Student: Which surface of the target does this minibinder cover?

Tutor: The target is a probable bacterial nicotinate-nucleotide adenylyltransferase. The binder's strands and N-terminal loop lie across a short helical stretch and a neighbouring loop, where charged and nonpolar side chains mix. All structures and binding effects here are computed predictions, not experimental measurements.

Student: The target sequence is: MDALFGGSFDPVHIAHLIVAEAAADALGENAVIRFLPAREQPFKRAAHVASPEQRAEMLDLAVAGNPRLRVERIELGLPTPSYTVRTLRALGEREPGNRFTLLLGADAARDLAAWWEVEALPALADIVVFARPGSTVLRHPLVSRVIPVPMIDLSATQVRERVKQSRSIRYLVPEPVRAYIADRRLYR

The starting binder, our first baseline, is: MENEIENPEPITKEEKEKLIEELKKVLKEKGIKWDKPEMEESDKGTLQIANENFTIEAFGQKDYYHVFLYEYLGEKKYKSYKFKIKKN

Computed backbone of the complex, before any changes:
């Protein structure tokens, strides 16, 4: 089973990795989690937003040595906006016969009805939602499963703000990612 | 990941009560039982309402709520509806 974990990952941090590893456990011993960095052009003005290529490189560093976690770069080569239906169709062309799982956080799933061409998703992927243990996730016809995962109160925004303030991000990101950020002077 | 609905406005407590009464009317007209649904709100102010008969996602805009209604038909089948409810 290949599960797609989409996001900006600007940068990837330990909360992302904790969710991905827990999801792999919940989905089965053959599960592989593919981090799916969005190409999404930062039309929204973030002078310190890392490029799609840099975000993918940091993901490579973060998952290195873990056979259950991979980086899926397909969105980097697709037109923007990064519509999930378009991504899934492109993956289906590249890997015929492989059925993907789309792994979403509970908050992202609450907007699911508004996604572009959402009606096409069930034919293309199973949708699995991850949530904090004991939380309530309401029934949704497009969601196949809800899995409990450990959730740390950490966001990429918090990491970026700490760098801007010259505060340590040690232990908030993997050490190779911290070094990459410092070397490239990202988020300053 | 990209949404068709931009920048939803939070649904206030007063708006929520009025919206729920309108949603009950819509469901009654369609023959869908309200039956003590559970409700959740997203950080972006989306209102989710669900029970064994339906799921609703409602998104606030300046003058309207965009509403997505899923009616469960049994055996993993459902029917979907999209509509707007005018504020006021």
């Amino acid at each position: 089973m290949d599960a797609l974990f989409g996001g900006s990952f600007d940068p990837v941090h330990i909360a992302h990795l904790i969710v991905a590893e827990a999801a792999a456990d919940a989905l089965g011993e053959n599960a592989v989690i593919r981090f799916l960095p969005a190409r999404e052009q930062p039309f929204k003005r973030a002078a310190h937003v890392a490029s799609p290529e840099q975000r993918a490189e940091m993901l490579d560093l973060a998952v290195a040595g873990n056979p259950r976690l991979r980086v899926e770069r397909i969105e980097l080569g697709l037109p923007t906006p990064s519509y999930t239906v378009r991504t899934l169709r492109a993956l289906g062309e590249r890997e015929p016969g492989n059925r993907f799982t789309l792994l979403l956080g509970a908050d992202a799933a609450r907007d699911l009805a508004a996604w572009w061409e959402v009606e096409a998703l069930p034919a293309l992927a199973d949708i699995v939602v991850f949530a904090r243990p004991g939380s309530t996730v309401l029934r949704h016809p497009l969601v196949s499963r809800v899995i409990p995962v450990p959730m740390i109160d950490l966001s990429a925004t918090q990491v970026r703000e700490r760098v801007k303030q010259s505060r340590s991000i040690r232990y908030l990101v993997p050490e190779p990612v911290r070094a990459y950020i410092a070397d490239r002077r990202l988020y300053r | 990941m990209e949404n068709e609905i931009e920048n939803p406005e939070p649904i206030t407590k007063e708006e929520k009560e009025k919206l729920i009464e309108e949603l009950k009317k819509v469901l009654k007209e369609k023959g869908i039982k309200w039956d003590k649904p559970e409700m959740e709100e997203s950080d972006k102010g989306t209102l989710q309402i669900a029970n064994e008969n339906f799921t609703i996602e409602a998104f606030g805009q300046k003058d309207y709520y965009h509403v997505f209604l899923y009616e469960y038909l049994g055996e993993k089948k459902y029917k979907s509806y999209k509509f707007k409810i005018k504020k006021n």

What happens with Met1Trp at the binder's N-terminus and Met39Val in strand 1?

Tutor: The pair is predicted to be deleterious. Met1 rests against target Gly6, and Met39 only grazes target Leu138. The variant has no reliable modelled pose, so its contacts cannot explain the loss.

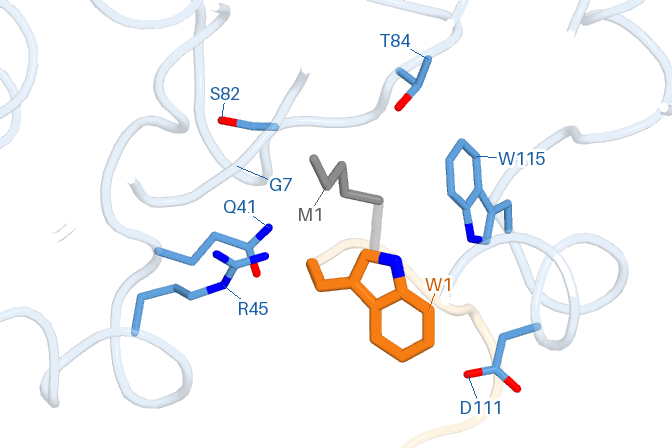
Met1Trp near target Gly7, Thr84 and Trp115, with the old side chain gray, the new one orange and target residues blue. Dashes in these pictures mark polar contacts in a single prediction; the description keeps to bonds found in a majority of the models.

Student: And Ser42Arg in strand 1, with Lys82Tyr in strand 5?

Tutor: These are predicted to be strongly deleterious. Ser42 lies against target Arg110, and Lys82 brushes target Glu119. Arginine beside arginine could repel, but no dependable pose emerges to show it.

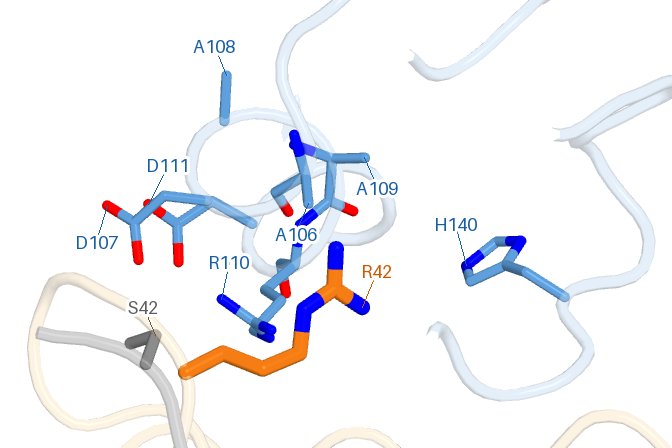
Ser42Arg, overlaid on the baseline pose, near target Asp107, Arg110 and Asp111.

Student: What about Glu4Pro in the N-terminal loop, Phe68Tyr in strand 4 and Tyr78Phe in strand 5?

Tutor: The prediction is neutral, so the baseline stays. Proline, lacking an amide hydrogen, gives up Glu4's backbone hydrogen bond to target Ala114 but touches that residue and target Phe43. Tyr68 keeps target Ala113 and adds Val118, while Phe78 still meets target Pro141. Gains and losses may cancel.

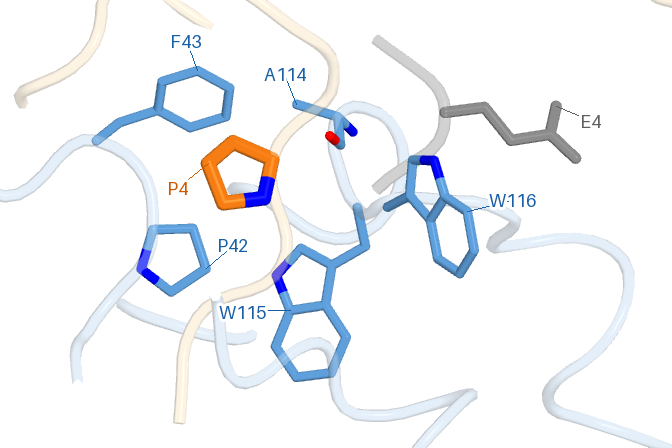
Glu4Pro near target Phe43, Ala114 and Trp116, with the old binder overlaid on the new pose.

Student: How about Glu41Gln in strand 1 and Tyr70Phe in strand 4?

Tutor: A strongly deleterious effect is predicted. Glu41 hardly reaches target Arg110, whereas Tyr70 sits against target Ala113, His140 and Pro141. The lost charge or hydroxyl might matter, but the variant cannot be placed with confidence.

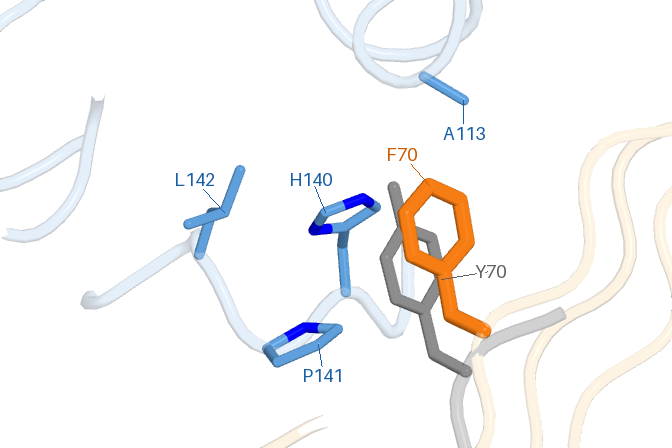
Tyr70Phe beside target Ala113, His140 and Pro141.

Student: And Glu41Phe with Glu52Arg, in the loop after strand 2?

Tutor: This is predicted to be strongly deleterious, again without a trustworthy pose. Glu52 has a backbone hydrogen bond with target Arg139. Both changes remove negative charge near target arginines, which may be the problem.

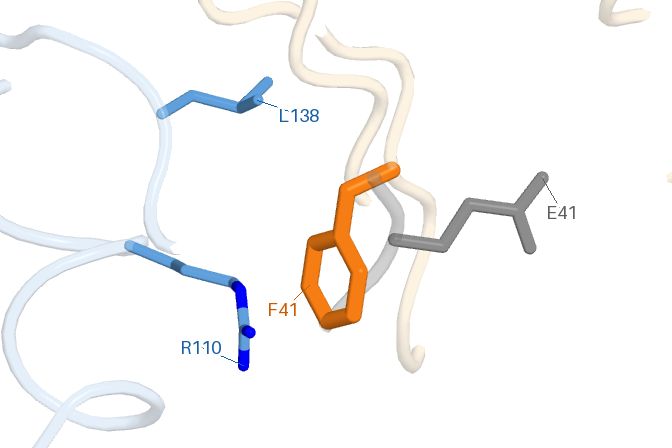
Glu41Phe, overlaid on the baseline pose, near target Arg110 and Leu138.

Student: What do Glu2Asn in the N-terminal loop and Glu57Gln in strand 3 do?

Tutor: They are predicted to be strongly beneficial, and both enter the baseline. Asn2 trades contact with target Pro81 and Tyr83 for Thr84 and Trp115, hydrogen bonding to Thr84. Gln57 keeps glutamate's hydrogen bonds to target His140 and the Ala113 backbone, and adds the backbones of Ala109 and Arg110. Its amide can donate hydrogen bonds to carbonyls, which a charged carboxylate cannot, though either change could contribute.

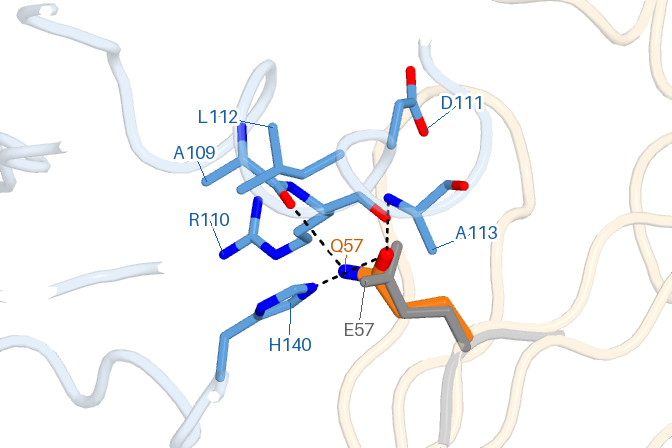
Glu57Gln among target Ala109, Arg110, Ala113 and His140.

Student: What if Asn2Glu comes with Phe59Lys in strand 3?

Tutor: That is predicted to be strongly deleterious, with no convincing pose. It removes the asparagine that bonds to target Thr84 and the ring that covers target Asp111 and Ala114. The starting binder docks with Glu2, which casts some suspicion on Lys59.

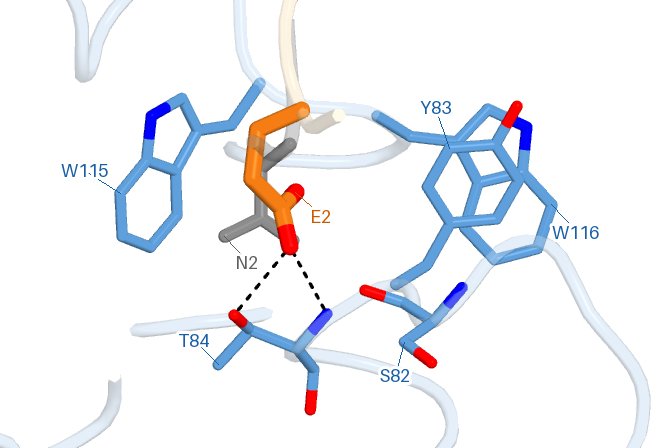
Asn2Glu near target Tyr83, Thr84, Trp115 and Trp116.

Student: And Asn2Phe with Ala50Arg in strand 2?

Tutor: The predicted effect is strongly deleterious. Phenylalanine cannot make Asn2's side-chain hydrogen bonds, and arginine puts bulk and charge where Ala50 meets target Leu138. With the pose uncertain, both explanations are guesses.

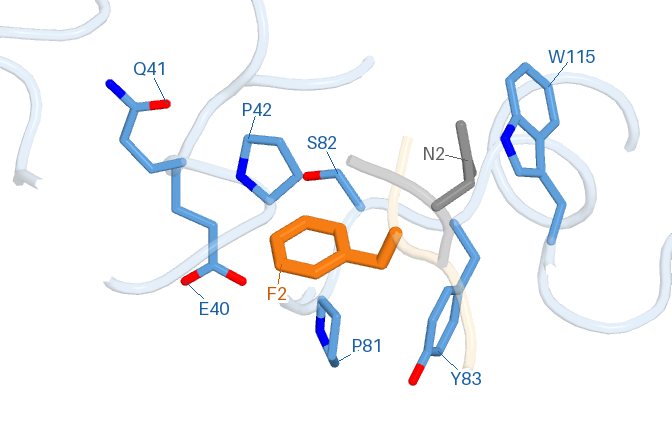
Asn2Phe near target Pro81, Tyr83 and Trp115.

Student: What about Asp43Glu alone, in the loop after strand 1?

Tutor: It is predicted to be neutral and is not kept. Glu43 gains packing and a backbone hydrogen bond with target Asp107, but like aspartate it holds a negative charge near that acid.

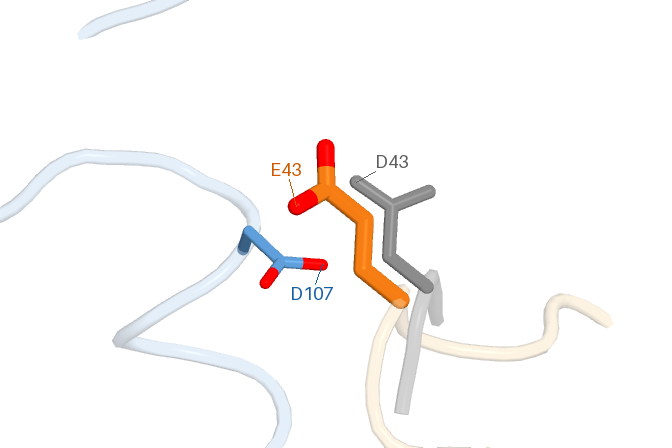
Asp43Glu beside target Asp107.

Student: And Gln57Ile alone?

Tutor: Isoleucine is predicted to be strongly deleterious. It still touches target Ala113 and His140, but all of glutamine's hydrogen bonds disappear, and binder Tyr70 loses target Ala113. This suggests that filling the space is not enough and the polar amide matters.

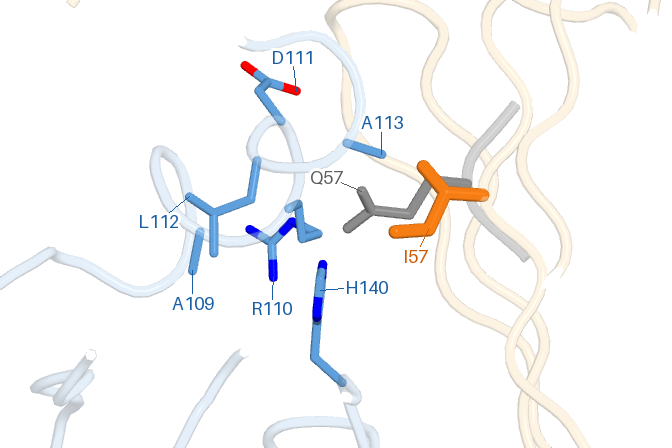
Gln57Ile among target Ala109, Arg110, Ala113 and His140.

Student: What does Phe68Met do?

Tutor: It is predicted to be strongly beneficial and joins the baseline. Phe68 lies on target Ala113 and Ala114, whereas Met68 reaches target Glu119. Binder Ser42 gains a hydrogen bond to target Asp111, though binder Lys44 loses its salt bridge there and Gln57 its bond to target His140. A flexible side chain may let the sheet settle better, but these mixed shifts don't fully explain the gain.

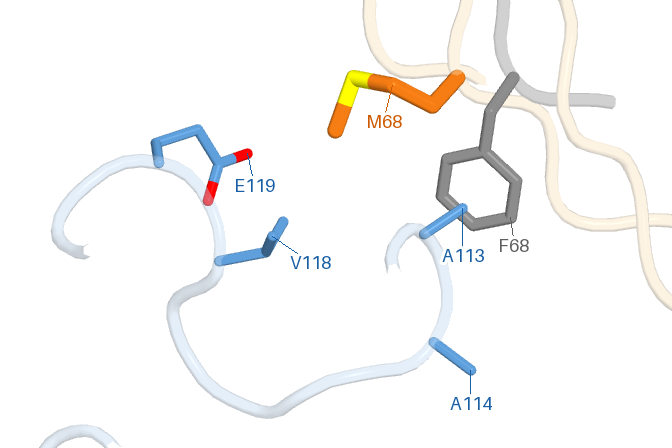
Phe68Met near target Ala113, Ala114, Val118 and Glu119.

Student: How about Pro8Arg in the N-terminal loop, Glu40Asp in strand 1 and Asp43Glu?

Tutor: Together they are predicted to be beneficial, and all are carried forward. Pro8 has no lasting target contact, while Arg8 forms a salt bridge with target Asp111. Asp40 preserves the salt bridge to target Arg110, and Glu43 keeps the contacts with target Asp107. Binder Glu52 also gains a salt bridge to target Arg139. Better charge pairing is plausible, though no single change can take the credit.

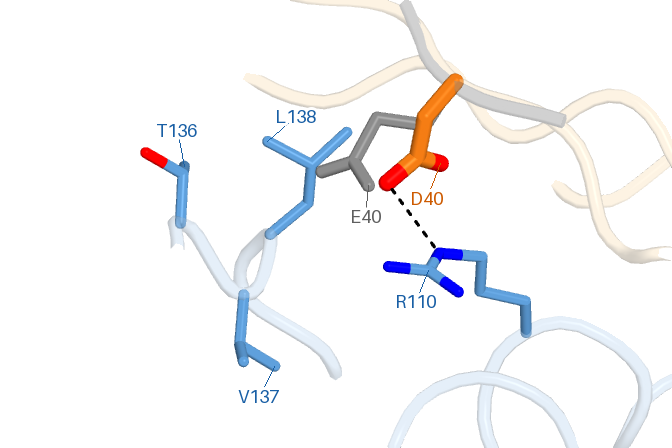
Glu40Asp beside target Arg110 and Leu138.

Student: And Tyr72Leu in strand 4?

Tutor: The prediction is neutral, and Tyr72 stays. Leucine covers target Arg139 and Pro141 as tyrosine does, so the ring seems dispensable. Binder Tyr70 and Tyr78 pick up target Leu142, while Glu52 loses its bonds to target Arg139.

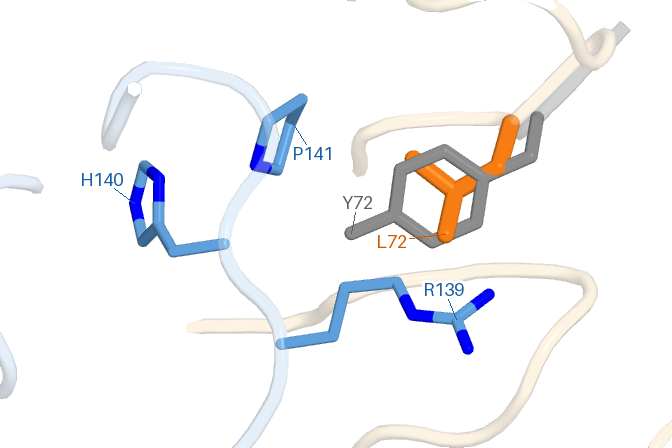
Tyr72Leu against target Arg139, His140 and Pro141.

Student: What about Gln57Phe with Tyr78Phe?

Tutor: This variant is predicted to be strongly deleterious. Phe57 still touches target Arg110, Ala113 and His140, but forfeits the hydrogen bonds to the target backbone at Ala109, Arg110, Leu112 and Ala113. Phe78 keeps target Pro141 and appears earlier in a neutral variant, so position 57 is the likelier cause.

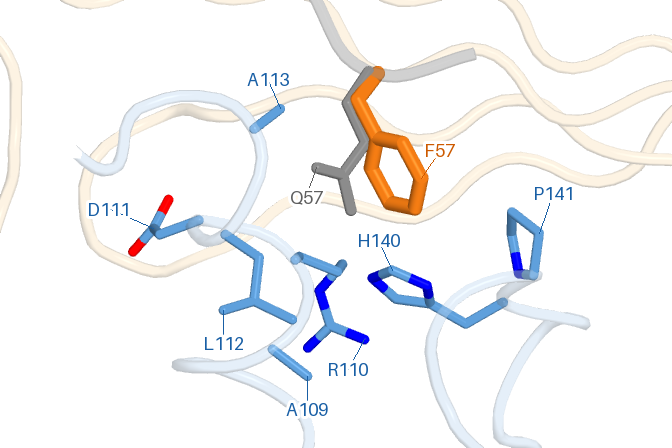
Gln57Phe among target Arg110, Leu112, Ala113 and His140.

Student: And Glu38Arg in strand 1, with Asp40Glu and Gln57Met?

Tutor: They are predicted to be strongly deleterious. Arg38 stays on target Leu138, but Glu40 lacks Asp40's salt bridge to target Arg110. Met57 keeps glutamine's packing without its hydrogen bonds. That echoes the isoleucine result, although the other changes may add to the loss.

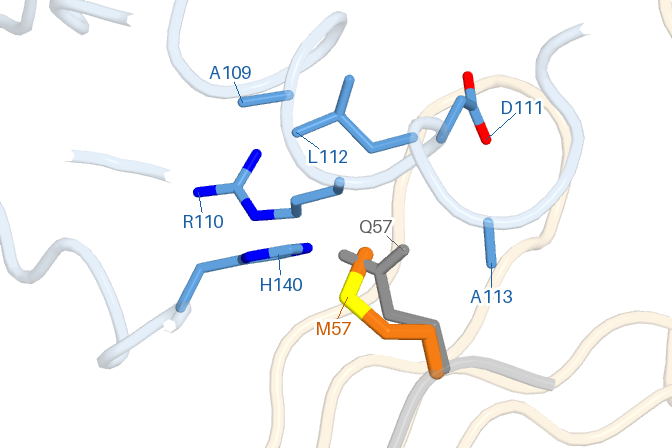
Gln57Met among target Ala109, Arg110, Leu112 and Ala113.

Student: What does Glu41Leu do alone?

Tutor: It is predicted to be deleterious. Glu41 only skims target Asp107 and Arg110, whereas Leu41 lies against target Thr136, Val137 and Leu138. Binder Asp40 loses its salt bridge to target Arg110, and Glu38 leaves target Leu138. The new nonpolar contact seems to pull strand 1 out of position.

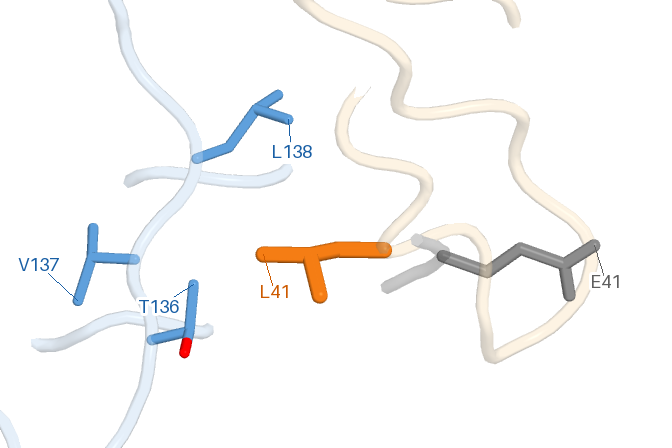
Glu41Leu near target Thr136, Val137 and Leu138, with the old binder overlaid on the new pose.

Student: How about Ile5Val in the N-terminal loop with Ser42Phe?

Tutor: A strongly deleterious outcome is predicted. Val5 exchanges packing on target Ala114 for a backbone hydrogen bond. Phe42 touches target Asp107 and Arg110 but loses serine's hydrogen bond to Asp111, and binder Glu43 parts from target Asp107. The ring may be too bulky here.

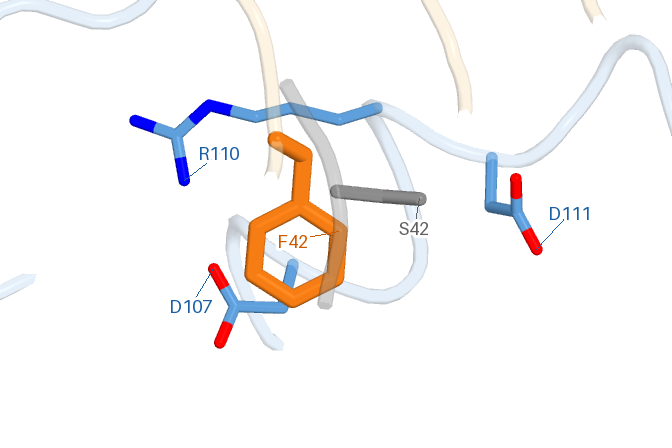
Ser42Phe near target Asp107, Arg110 and Asp111.

Student: And Ile5Pro, Ser42Thr and Gln57Glu together?

Tutor: The combination is predicted to be strongly deleterious. Pro5 still meets target Ala114, but Thr42 loses target Asp111 despite having a hydroxyl. Glu57 bonds to target His140 and the Ala113 backbone, yet gives up the backbones of Ala109, Arg110 and Leu112. The lost amide probably contributes.

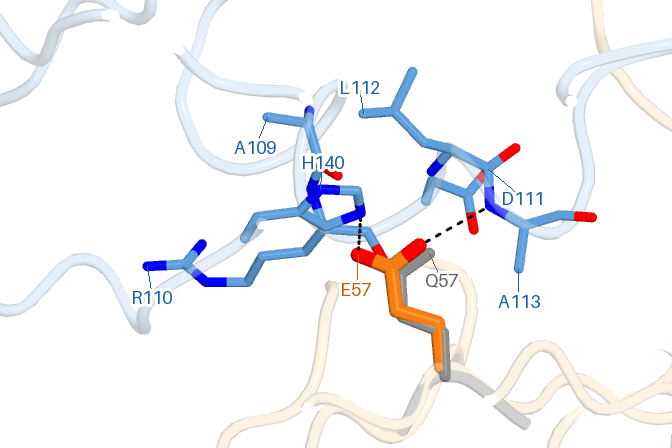
Gln57Glu among target Ala109, Arg110, Ala113 and His140.

Student: Which design comes out best overall?

Tutor: The one carrying Glu2Asn, Pro8Arg, Glu40Asp, Asp43Glu, Glu57Gln and Phe68Met. It is predicted to be far better than the start, with a confidently modelled interface.

Its sequence is: MNNEIENREPITKEEKEKLIEELKKVLKEKGIKWDKPEMDESEKGTLQIANENFTIQAFGQKDYYHVMLYEYLGEKKYKSYKFKIKKN

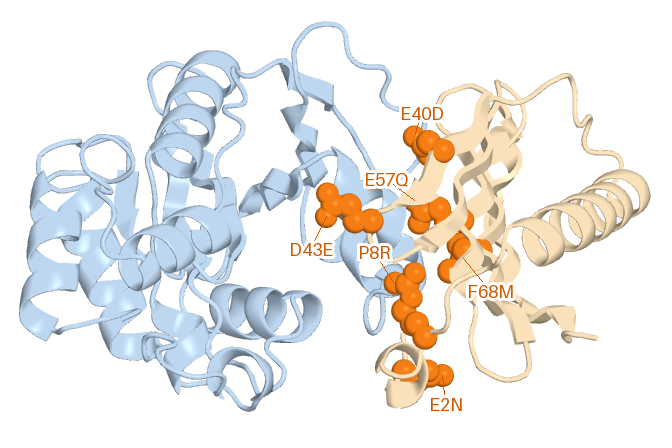
The whole final complex, with the target pale blue, the binder pale orange and side chains that differ from the start as orange spheres.

Student: So what does this target want from a binder?

Tutor: Most clearly, the predictions favor glutamine at binder position 57, bonding to the target backbone around Ala109 to Ala113, and methionine over phenylalanine at 68, beside target Glu119.

Around these, with less certainty about each residue, they favor complementary polar groups: Arg8 and a small Ser42 at target Asp111, Asp40 at target Arg110, and Glu52 at target Arg139. Binder Ala50 covers target Leu138, Phe59 covers target Ala113 and Ala114, and Tyr70, Tyr72 and Tyr78 surround target Pro141, with leucine tolerated at 72. Asn2 arrives in a beneficial pair but has no steady contact in the final complex.

The predictions disfavor nonpolar side chains at 57 and leucine at 41. From combined changes, they also caution against glutamate at 57, larger residues at 42 and added positive charge facing the target's arginines.